Student: The surface this binder is meant to cover is a long, mostly helical face of a WXG100 family type VII secretion target from Nocardia.

The target sequence is: MSEQLYNPTFINPLISSLRDEVTKLNTVAGEMEHGYSEMQAAWIDPNSGQTSESFTGFNTVYQVWKTDFSDTAAQLSDLATKVETALQNATSTDQKVGDWFIQ

The starting minibinder, 92 residues long, is: SRLSRDAIEILDEIRRPARPALDSIERHLDVFEDALEELLEDDDDDDDDDDGPDIAEALRDVRPIKKKVKPLAEASEEQFTRLRKFADEDDD

Folding the sequences together gives this model.
């Protein structure tokens, strides 16, 4: 009867789900960029060249939000990789540690 | 104005998928954190230099990410609210 410190059956689906969510976030980010570009084009009056102060304030907030969104997606992807690597390392070490304890 | 209405519709089309995706990620991170904590408790038989537990390091990464996700979802709602107020002022 082998004892396992880890059960990849529980964790691997979570890693896959997390990577799927990162893909969804990146798709949303692309849709947001496209929609933002359309809004910007619709709100710059070519006759006056003016945008409203409200849009300028919104644009400032949007750019910060976009950067945070991209950073969060990257951090989640990195997290998924870190956990995957940790499980691989633990699985490989498990047999060696078990043998040493017997001695 | 028609442009203001079109802009609100475009922003709403962006906002609608963003908020559920961020909420889903927050829920997945909660499950992830719980699973990693269980793995770490099972490893606590060795109390020394297994620094290597990339598991413990991963746990430290999960918590700051969780703290970023909820405000990020709320910020997108704030952007929509600001544009909505702008459109309402134009309609009067």
């Amino acid at each position: 009867m082998s004892e396992q410190l880890y059960n990849p059956t529980f964790i691997n689906p979570l890693i896959s789900s997390l990577r799927d969510e990162v893909t969804k976030l990146n798709t949303v980010a692309g849709e947001m960029e496209h929609g933002y570009s359309e809004m910007q084009a619709a709100w710059i009056d070519p006759n006056s060249g003016q945008t409203s102060e409200s849009f300028t304030g919104f644009n400032t907030v949007y750019q910060v939000w976009k950067t945070d969104f991209s950073d969060t997606a990257a951090q989640l992807s990195d997290l998924a990789t870190k956990v995957e690597t940790a499980l691989q390392n633990a699985t490989s070490t498990d047999q060696k540690v078990g043998d040493w304890f017997i001695q | 104005s028609r442009l203001s209405r079109d802009a609100i519709e475009i922003l709403d089309e962006i906002r609608r998928p963003a908020r559920p995706a961020l909420d889903s990620i927050e829920r997945h991170l909660d499950v992830f954190e719980d699973a990693l904590e269980e793995l770490l408790e099972d490893d606590d038989d060795d109390d020394d230099d297994d620094d290597g537990p990339d598991i413990a390091e991963a746990l430290r990464d999960v918590r700051p990410i969780k703290k970023k996700v909820k405000p990020l979802a709320e910020a997108s709602e704030e952007q929509f609210t600001r544009l909505r107020k702008f459109a309402d002022e134009d309609d009067d």

Tutor: Every structure and binding effect here is a computed estimate that experiments would have to confirm. All mutations are in the binder.

Student: The starting design has no reliable placement on the target, so Ile14 and Phe32 in its first helix have no known partners. Do I14T and F32H make a better predicted binder?

Tutor: No, it ranks about the same. The mutant's placement is just as uncertain, leaving no contacts to interpret, and the starting design stays.

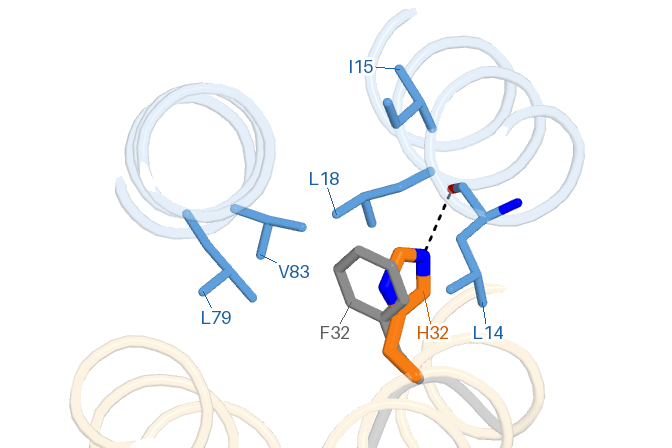
F32H near target Leu14, Ile15, Leu18, Leu79 and Val83, with the old side chain gray, the new one orange and target residues blue. Each close-up shows one of several predicted models, with close polar atoms joined by dashes; the text follows the consensus of the predictions, so the two can differ.

Student: Ile10, in the same helix, has no known partners either. With I10F, would the modelled complex be more or less stable?

Tutor: More stable. The binder now has a credible placement, with Phe10 against target Met32, Gly35, Tyr36 and Met39. Glycine has no side chain, so it probably leaves a hollow that a broad ring can cover. This becomes the best design so far.

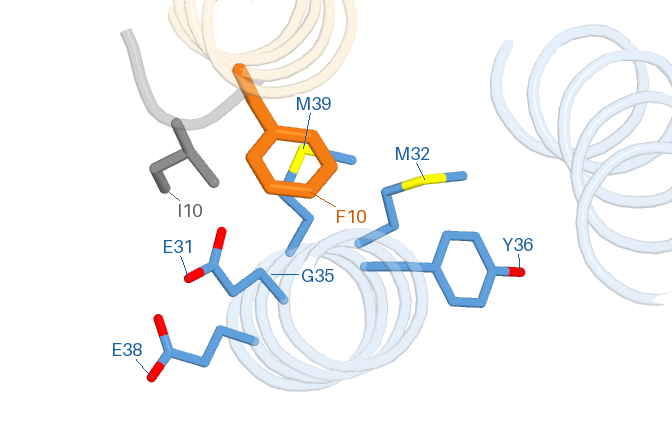
I10F with target Met32, Gly35, Tyr36 and Met39.

Student: Binder Ile14 rests on target Met32 and Trp65, while Ala35 grazes target Ile11 and Leu14. Are I14Q and A35V likely to harm binding?

Tutor: No, they are predicted to help, and both carry forward. Gln14 lies against target Glu31 and Val35 against Ile11, while binder Leu11 and Arg15 take up Met32. A polar neighbor may suit the glutamate, and valine offers more nonpolar surface than alanine, but neither mutation can be credited alone.

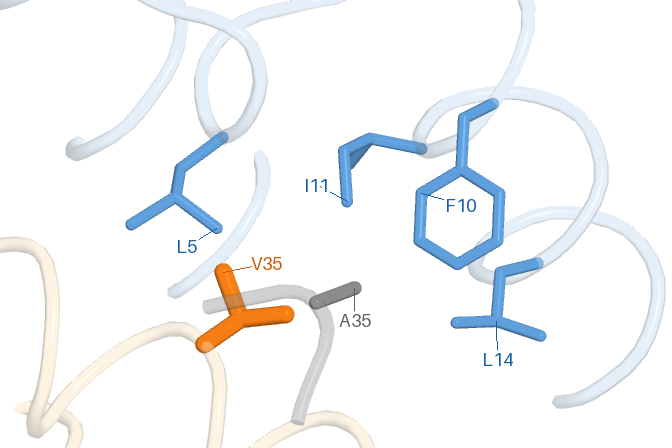
A35V with target Leu5, Phe10, Ile11 and Leu14.

Student: Binder Val31 touches target Leu14. Asp54, in the second helix, touches target Ala86 and hydrogen-bonds to Asn89. Does the V31E, D54E mutant enhance predicted binding?

Tutor: No, it reduces it sharply and is dropped. Glu54 keeps the hydrogen bond but leaves Ala86. Glu31 still meets Leu14, putting a charge against a greasy side chain, which may be the larger cost.

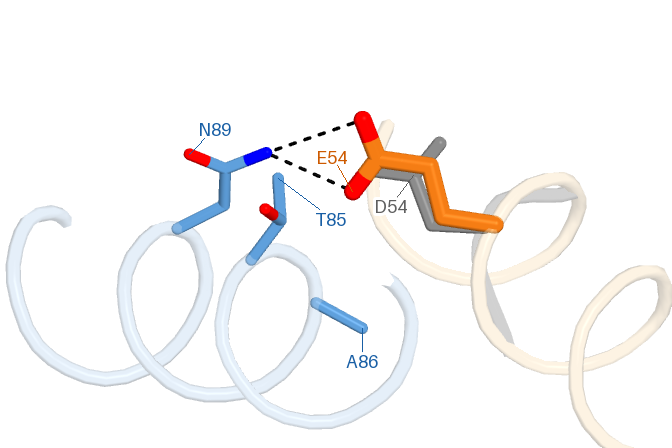
D54E with target Thr85, Ala86 and Asn89.

Student: Take V31E alone, again replacing the valine against target Leu14. Can it out-bind the best design so far in the predictions?

Tutor: No, it falls far short, so this mutation is enough for a large loss. Glu31 stays against Leu14, and the hydrogen bonds from binder His28 to target Ser17 and from Asp54 to Asn89 disappear. Shielding a carboxylate from water there probably unsettles the fit.

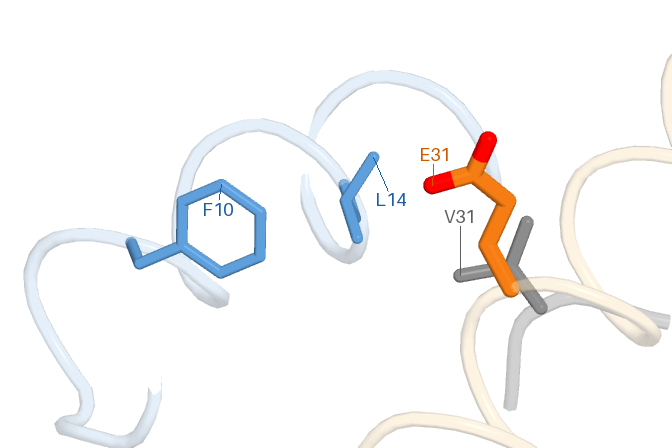
V31E with target Phe10 and Leu14.

Student: Binder Val31 sits on target Leu14, and Lys68 hydrogen-bonds to target Gln75. Do V31F and K68N make a better predicted binder?

Tutor: No, a worse one, so neither stays. Phe31 only brushes target Leu5 and Leu14, and the shorter Asn68 loses the hydrogen bond. Either could be responsible, but position 31 may need a compact side chain as well as a nonpolar one.

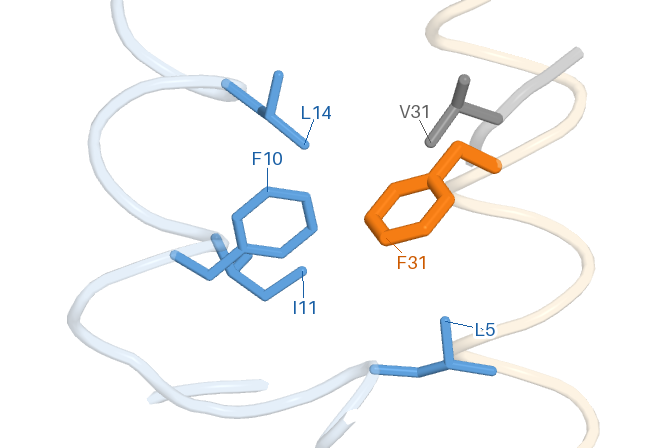
V31F with target Leu5, Phe10, Ile11 and Leu14.

Student: Binder His28 touches target Leu14, Ser17 and Leu18, hydrogen-bonding to the serine, and Phe86 touches target Ser54. Would H28T and F86I leave the modelled complex more or less stable?

Tutor: About equally stable, and neither is adopted. Thr28 hardly reaches those partners, while Ile86 keeps Ser54. The histidine's contacts may be dispensable, unless the isoleucine makes up for them.

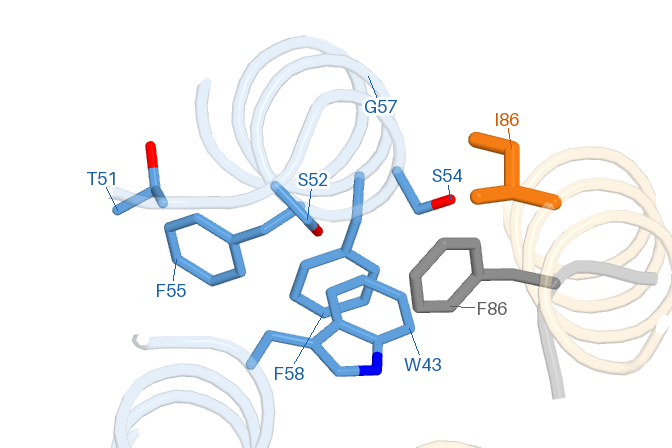
F86I with target Trp43, Ser54, Gly57 and Phe58.

Student: Binder Leu22 lies on target Leu25, and Asp42 has no lasting partner. Are L22I and D42V likely to harm binding?

Tutor: Yes, the prediction is worse, and both are discarded. Val42 reaches target Trp100, but Ile22 only skims Leu25 and Phe69, and binder Glu57 loses its salt bridge to target Lys82. Isoleucine branches nearer the backbone and may fit less well, though the two effects aren't separated.

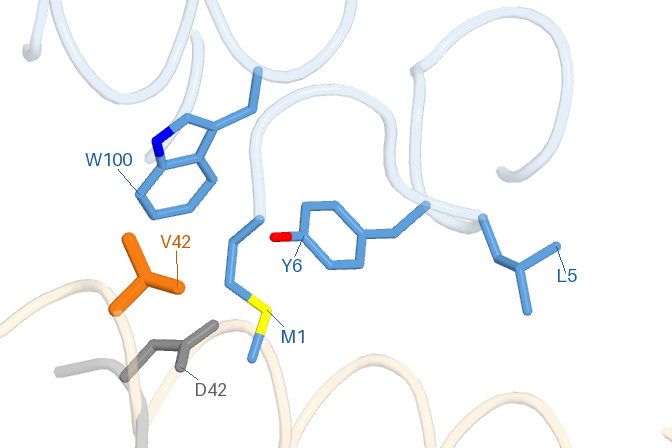
D42V with target Met1, Leu5, Tyr6 and Trp100.

Student: Binder Ile25 nestles among target Leu18, Glu21, Leu25 and Leu76, while Asp51 grazes target Asn89 and Ala90. Does the I25V, D51I mutant enhance predicted binding?

Tutor: No, it reduces it, so both go. Ile51 gains target Ala86, Ala90 and Trp100, but Val25 loses Leu18, and nearby binder Pro17, Ser24 and His28 each lose a contact. Valine, one carbon smaller, may underfill that leucine cluster.

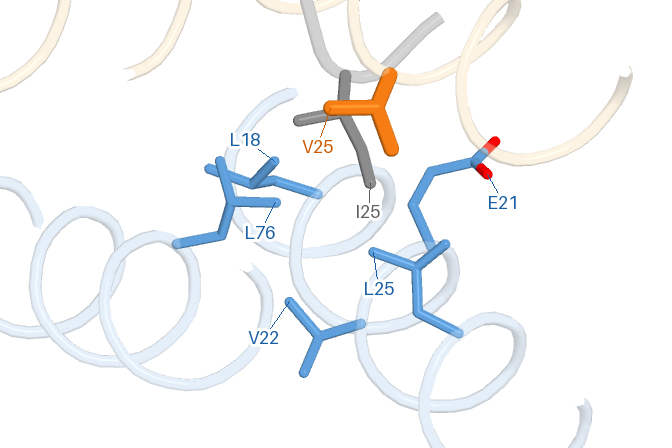
I25V with target Leu18, Glu21, Val22, Leu25 and Leu76.

Student: Binder Leu3 only brushes target Ala42, and Leu83 rests on target Phe58. Can the L3Q, L83M mutant out-bind the best design so far in the predictions?

Tutor: Yes, by a wide margin, and both carry forward. Gln3 remains marginal, but Met83 spans target Phe58, Val61 and Tyr62. Binder Arg82 also gains Val61, and Phe86 gains Phe58. The contacts suggest that flexible methionine settles into this aromatic patch, although its effect isn't isolated from L3Q.

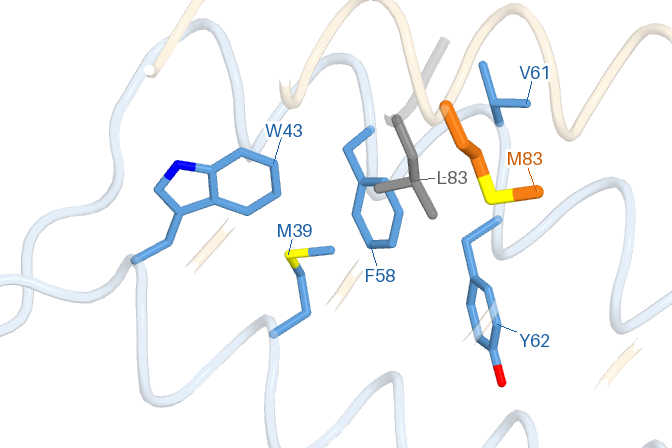
L83M with target Met39, Trp43, Phe58, Val61 and Tyr62.

Student: Binder Ser24 hydrogen-bonds to target Glu21, and Ile25 still meets target Leu18, Glu21, Leu25 and Leu76. Do S24G and I25V make a better predicted binder?

Tutor: No, a worse one, and neither is kept. Gly24 gives up the hydrogen bond and may loosen the helix, while Val25 loses Leu25. Both mutants containing I25V shed a leucine contact and fare worse, which points toward isoleucine, though each has a second mutation.

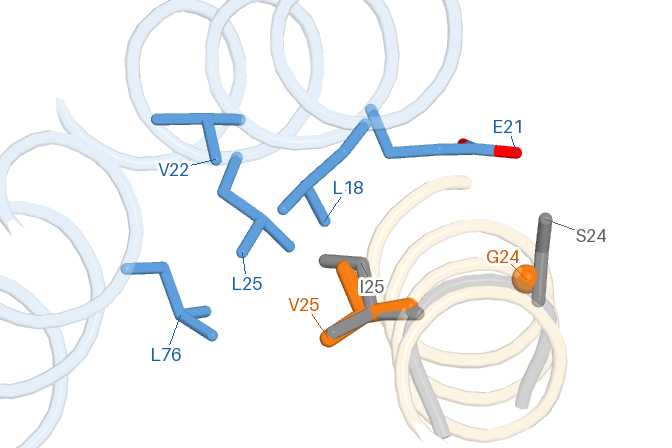
I25V and S24G with target Leu18, Glu21, Leu25 and Leu76.

Student: Binder Val35 touches target Ile11, and Asp54 touches target Ala86 and hydrogen-bonds to Asn89. With V35G and D54E, would the modelled complex be more or less stable?

Tutor: About equally stable, so the best design so far stands. Gly35 has no steady contact, while Glu54 keeps both partners and the hydrogen bond. Either acid seems to serve at 54, and the valine's contact may be worth little.

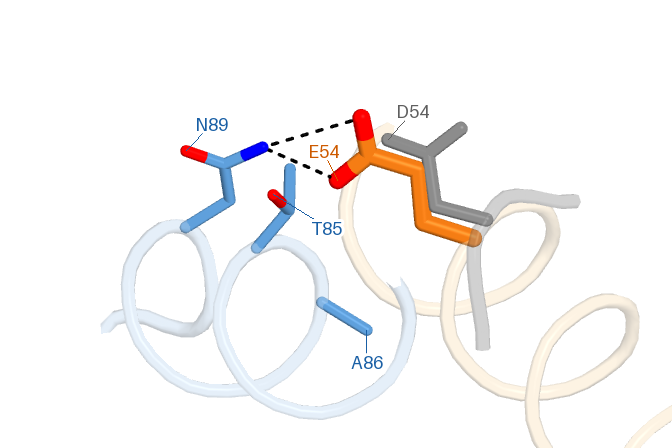
D54E with target Thr85, Ala86 and Asn89.

Student: Binder Glu38 grazes target Leu5 and Tyr6, and Asp48, in the loop, has no steady partner. Are E38G and D48R likely to harm binding?

Tutor: No, they are predicted to be neutral, and they aren't retained. Neither new residue holds on to the target, which probably explains why even a charge reversal matters so little.

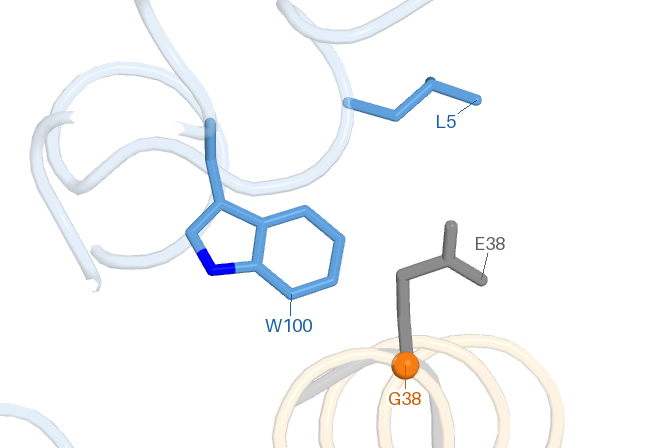
E38G with target Leu5 and Trp100.

Student: Binder Leu11 sits against target Met32, Gly35 and Phe58. Does L11F enhance predicted binding?

Tutor: No, it greatly reduces it, and leucine stays. Phe11 keeps Met32 and Gly35 and reaches Met39 and Tyr62, but loses Phe58. The rigid ring is probably too bulky for the space leucine fills, so touching more residues need not mean fitting better.

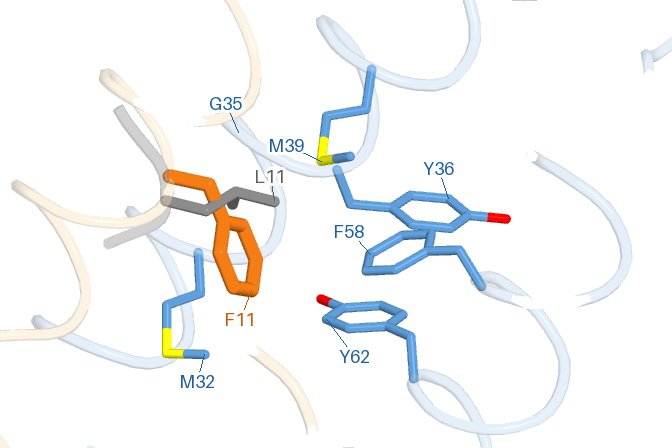
L11F with target Met32, Gly35, Met39, Phe58 and Tyr62.

Student: Binder Gly52, early in the second helix, makes no lasting target contact. Can G52A out-bind the best design so far in the predictions?

Tutor: No, it ties, and glycine remains. Ala52 finds no partner either, so its methyl group apparently adds nothing to the interface.

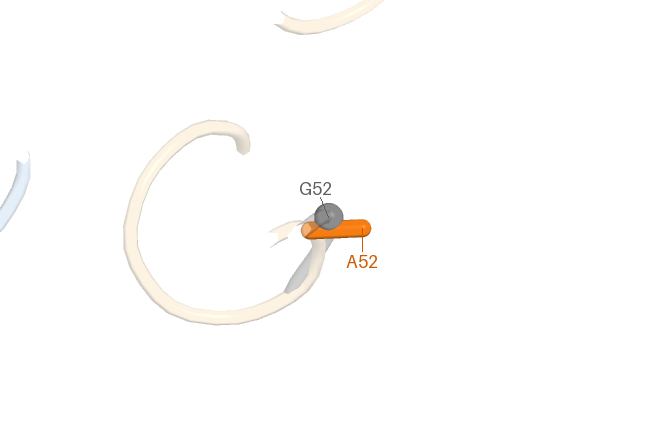
G52A, with no target residue close enough to be drawn.

Student: Binder Asp51 brushes target Asn89, Ala90 and Thr93, while Phe86 now covers target Ser54, Gly57 and Phe58. Do D51S and F86A make a better predicted binder?

Tutor: No, a far worse one, so both are dropped. Ser51 settles on Ala90, but Ala86 in the binder keeps only Phe58. Uncovering the hollow at Ser54 and Gly57 is the likelier cause, though D51S may contribute. Isoleucine was tolerated here in an earlier design, so bulk may matter more than aromaticity.

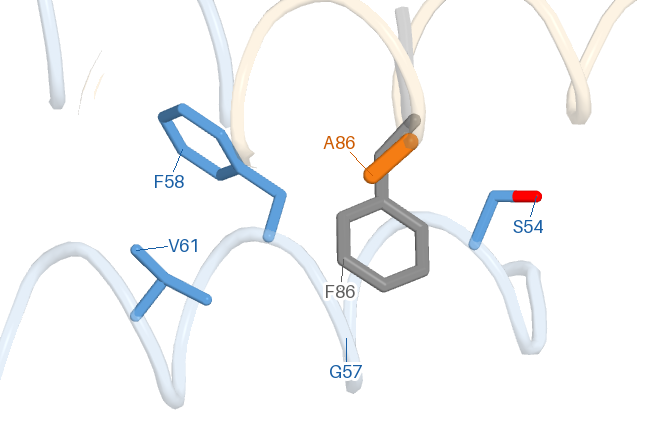
F86A with target Ser54, Gly57, Phe58 and Val61.

Student: Binder Asp42 now hydrogen-bonds to target Tyr6. With D42E, would the modelled complex be more or less stable?

Tutor: About equally stable, and aspartate stays. Glu42 merely grazes Tyr6, without the hydrogen bond. That bond at the edge of the interface probably contributes little, since water can replace it.

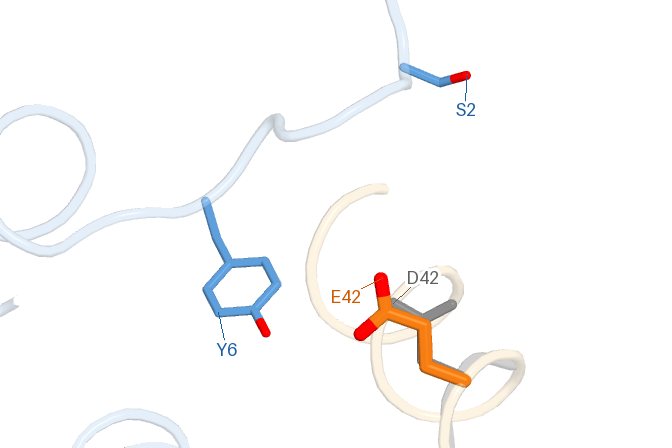
D42E with target Ser2 and Tyr6.

Student: Binder Ala58 lightly touches target Leu79, Lys82 and Ala86, and Arg82 lies on target Val61. Are A58Q and R82Q likely to harm binding?

Tutor: Yes, they are predicted to weaken it, and neither is kept. Gln58 presses on Ala86 and Gln82 keeps Val61, but binder Asp54 loses its hydrogen bond to target Asn89, and Asp61 its packing against target Lys82. The larger residue at 58 may nudge the helix away, though the lost arginine could matter too.

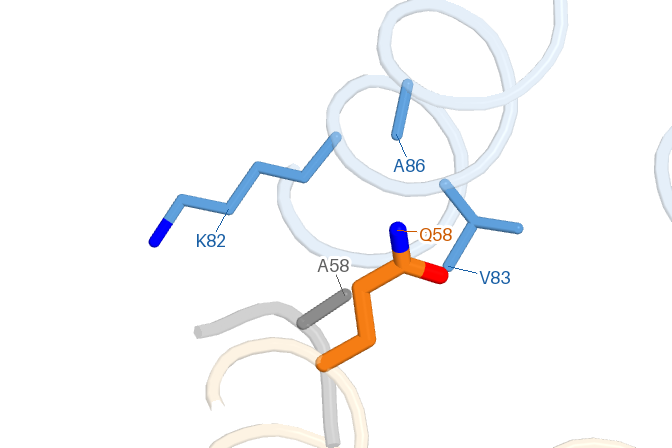
A58Q with target Lys82, Val83 and Ala86.

Student: Which design comes out best overall?

Tutor: The one carrying L3Q, I10F, I14Q, A35V and L83M. It ranks far above the start and has a confidently predicted interface.

Its sequence is: SRQSRDAIEFLDEQRRPARPALDSIERHLDVFEDVLEELLEDDDDDDDDDDGPDIAEALRDVRPIKKKVKPLAEASEEQFTRMRKFADEDDD

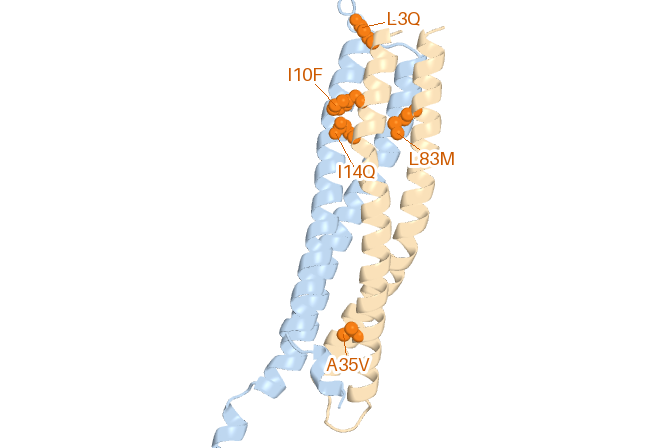
The whole final complex, with the target pale blue, the binder pale orange and side chains that differ from the start as orange spheres.

Student: So what does this target want from a binder?

Tutor: The predictions favor two helices laying well-fitted nonpolar side chains along its face. In the first, they favor an aromatic ring at 10 over target Gly35, leucine at 11 against Met32 and Phe58, probably isoleucine at 25 among the target's leucines, and a compact nonpolar residue at 31. In the second, they point to methionine at 83 against Phe58, Val61 and Tyr62, and a bulky hydrophobic residue at 86 over Ser54 and Gly57.

Binder Phe32, Ile65 and Leu72 add further modelled packing, while Ser24, Asp54, Asp61 and Lys68 pair with target Glu21, Asn89, Lys82 and Gln75, though their individual worth is unresolved. Positions 38, 48 and 52 appear tolerant.

The clearest things to avoid are a negative charge at 31 and phenylalanine at 11. With less certainty, the predictions also discourage shrinking 25, cutting 86 down to alanine, and enlarging 31 or 58.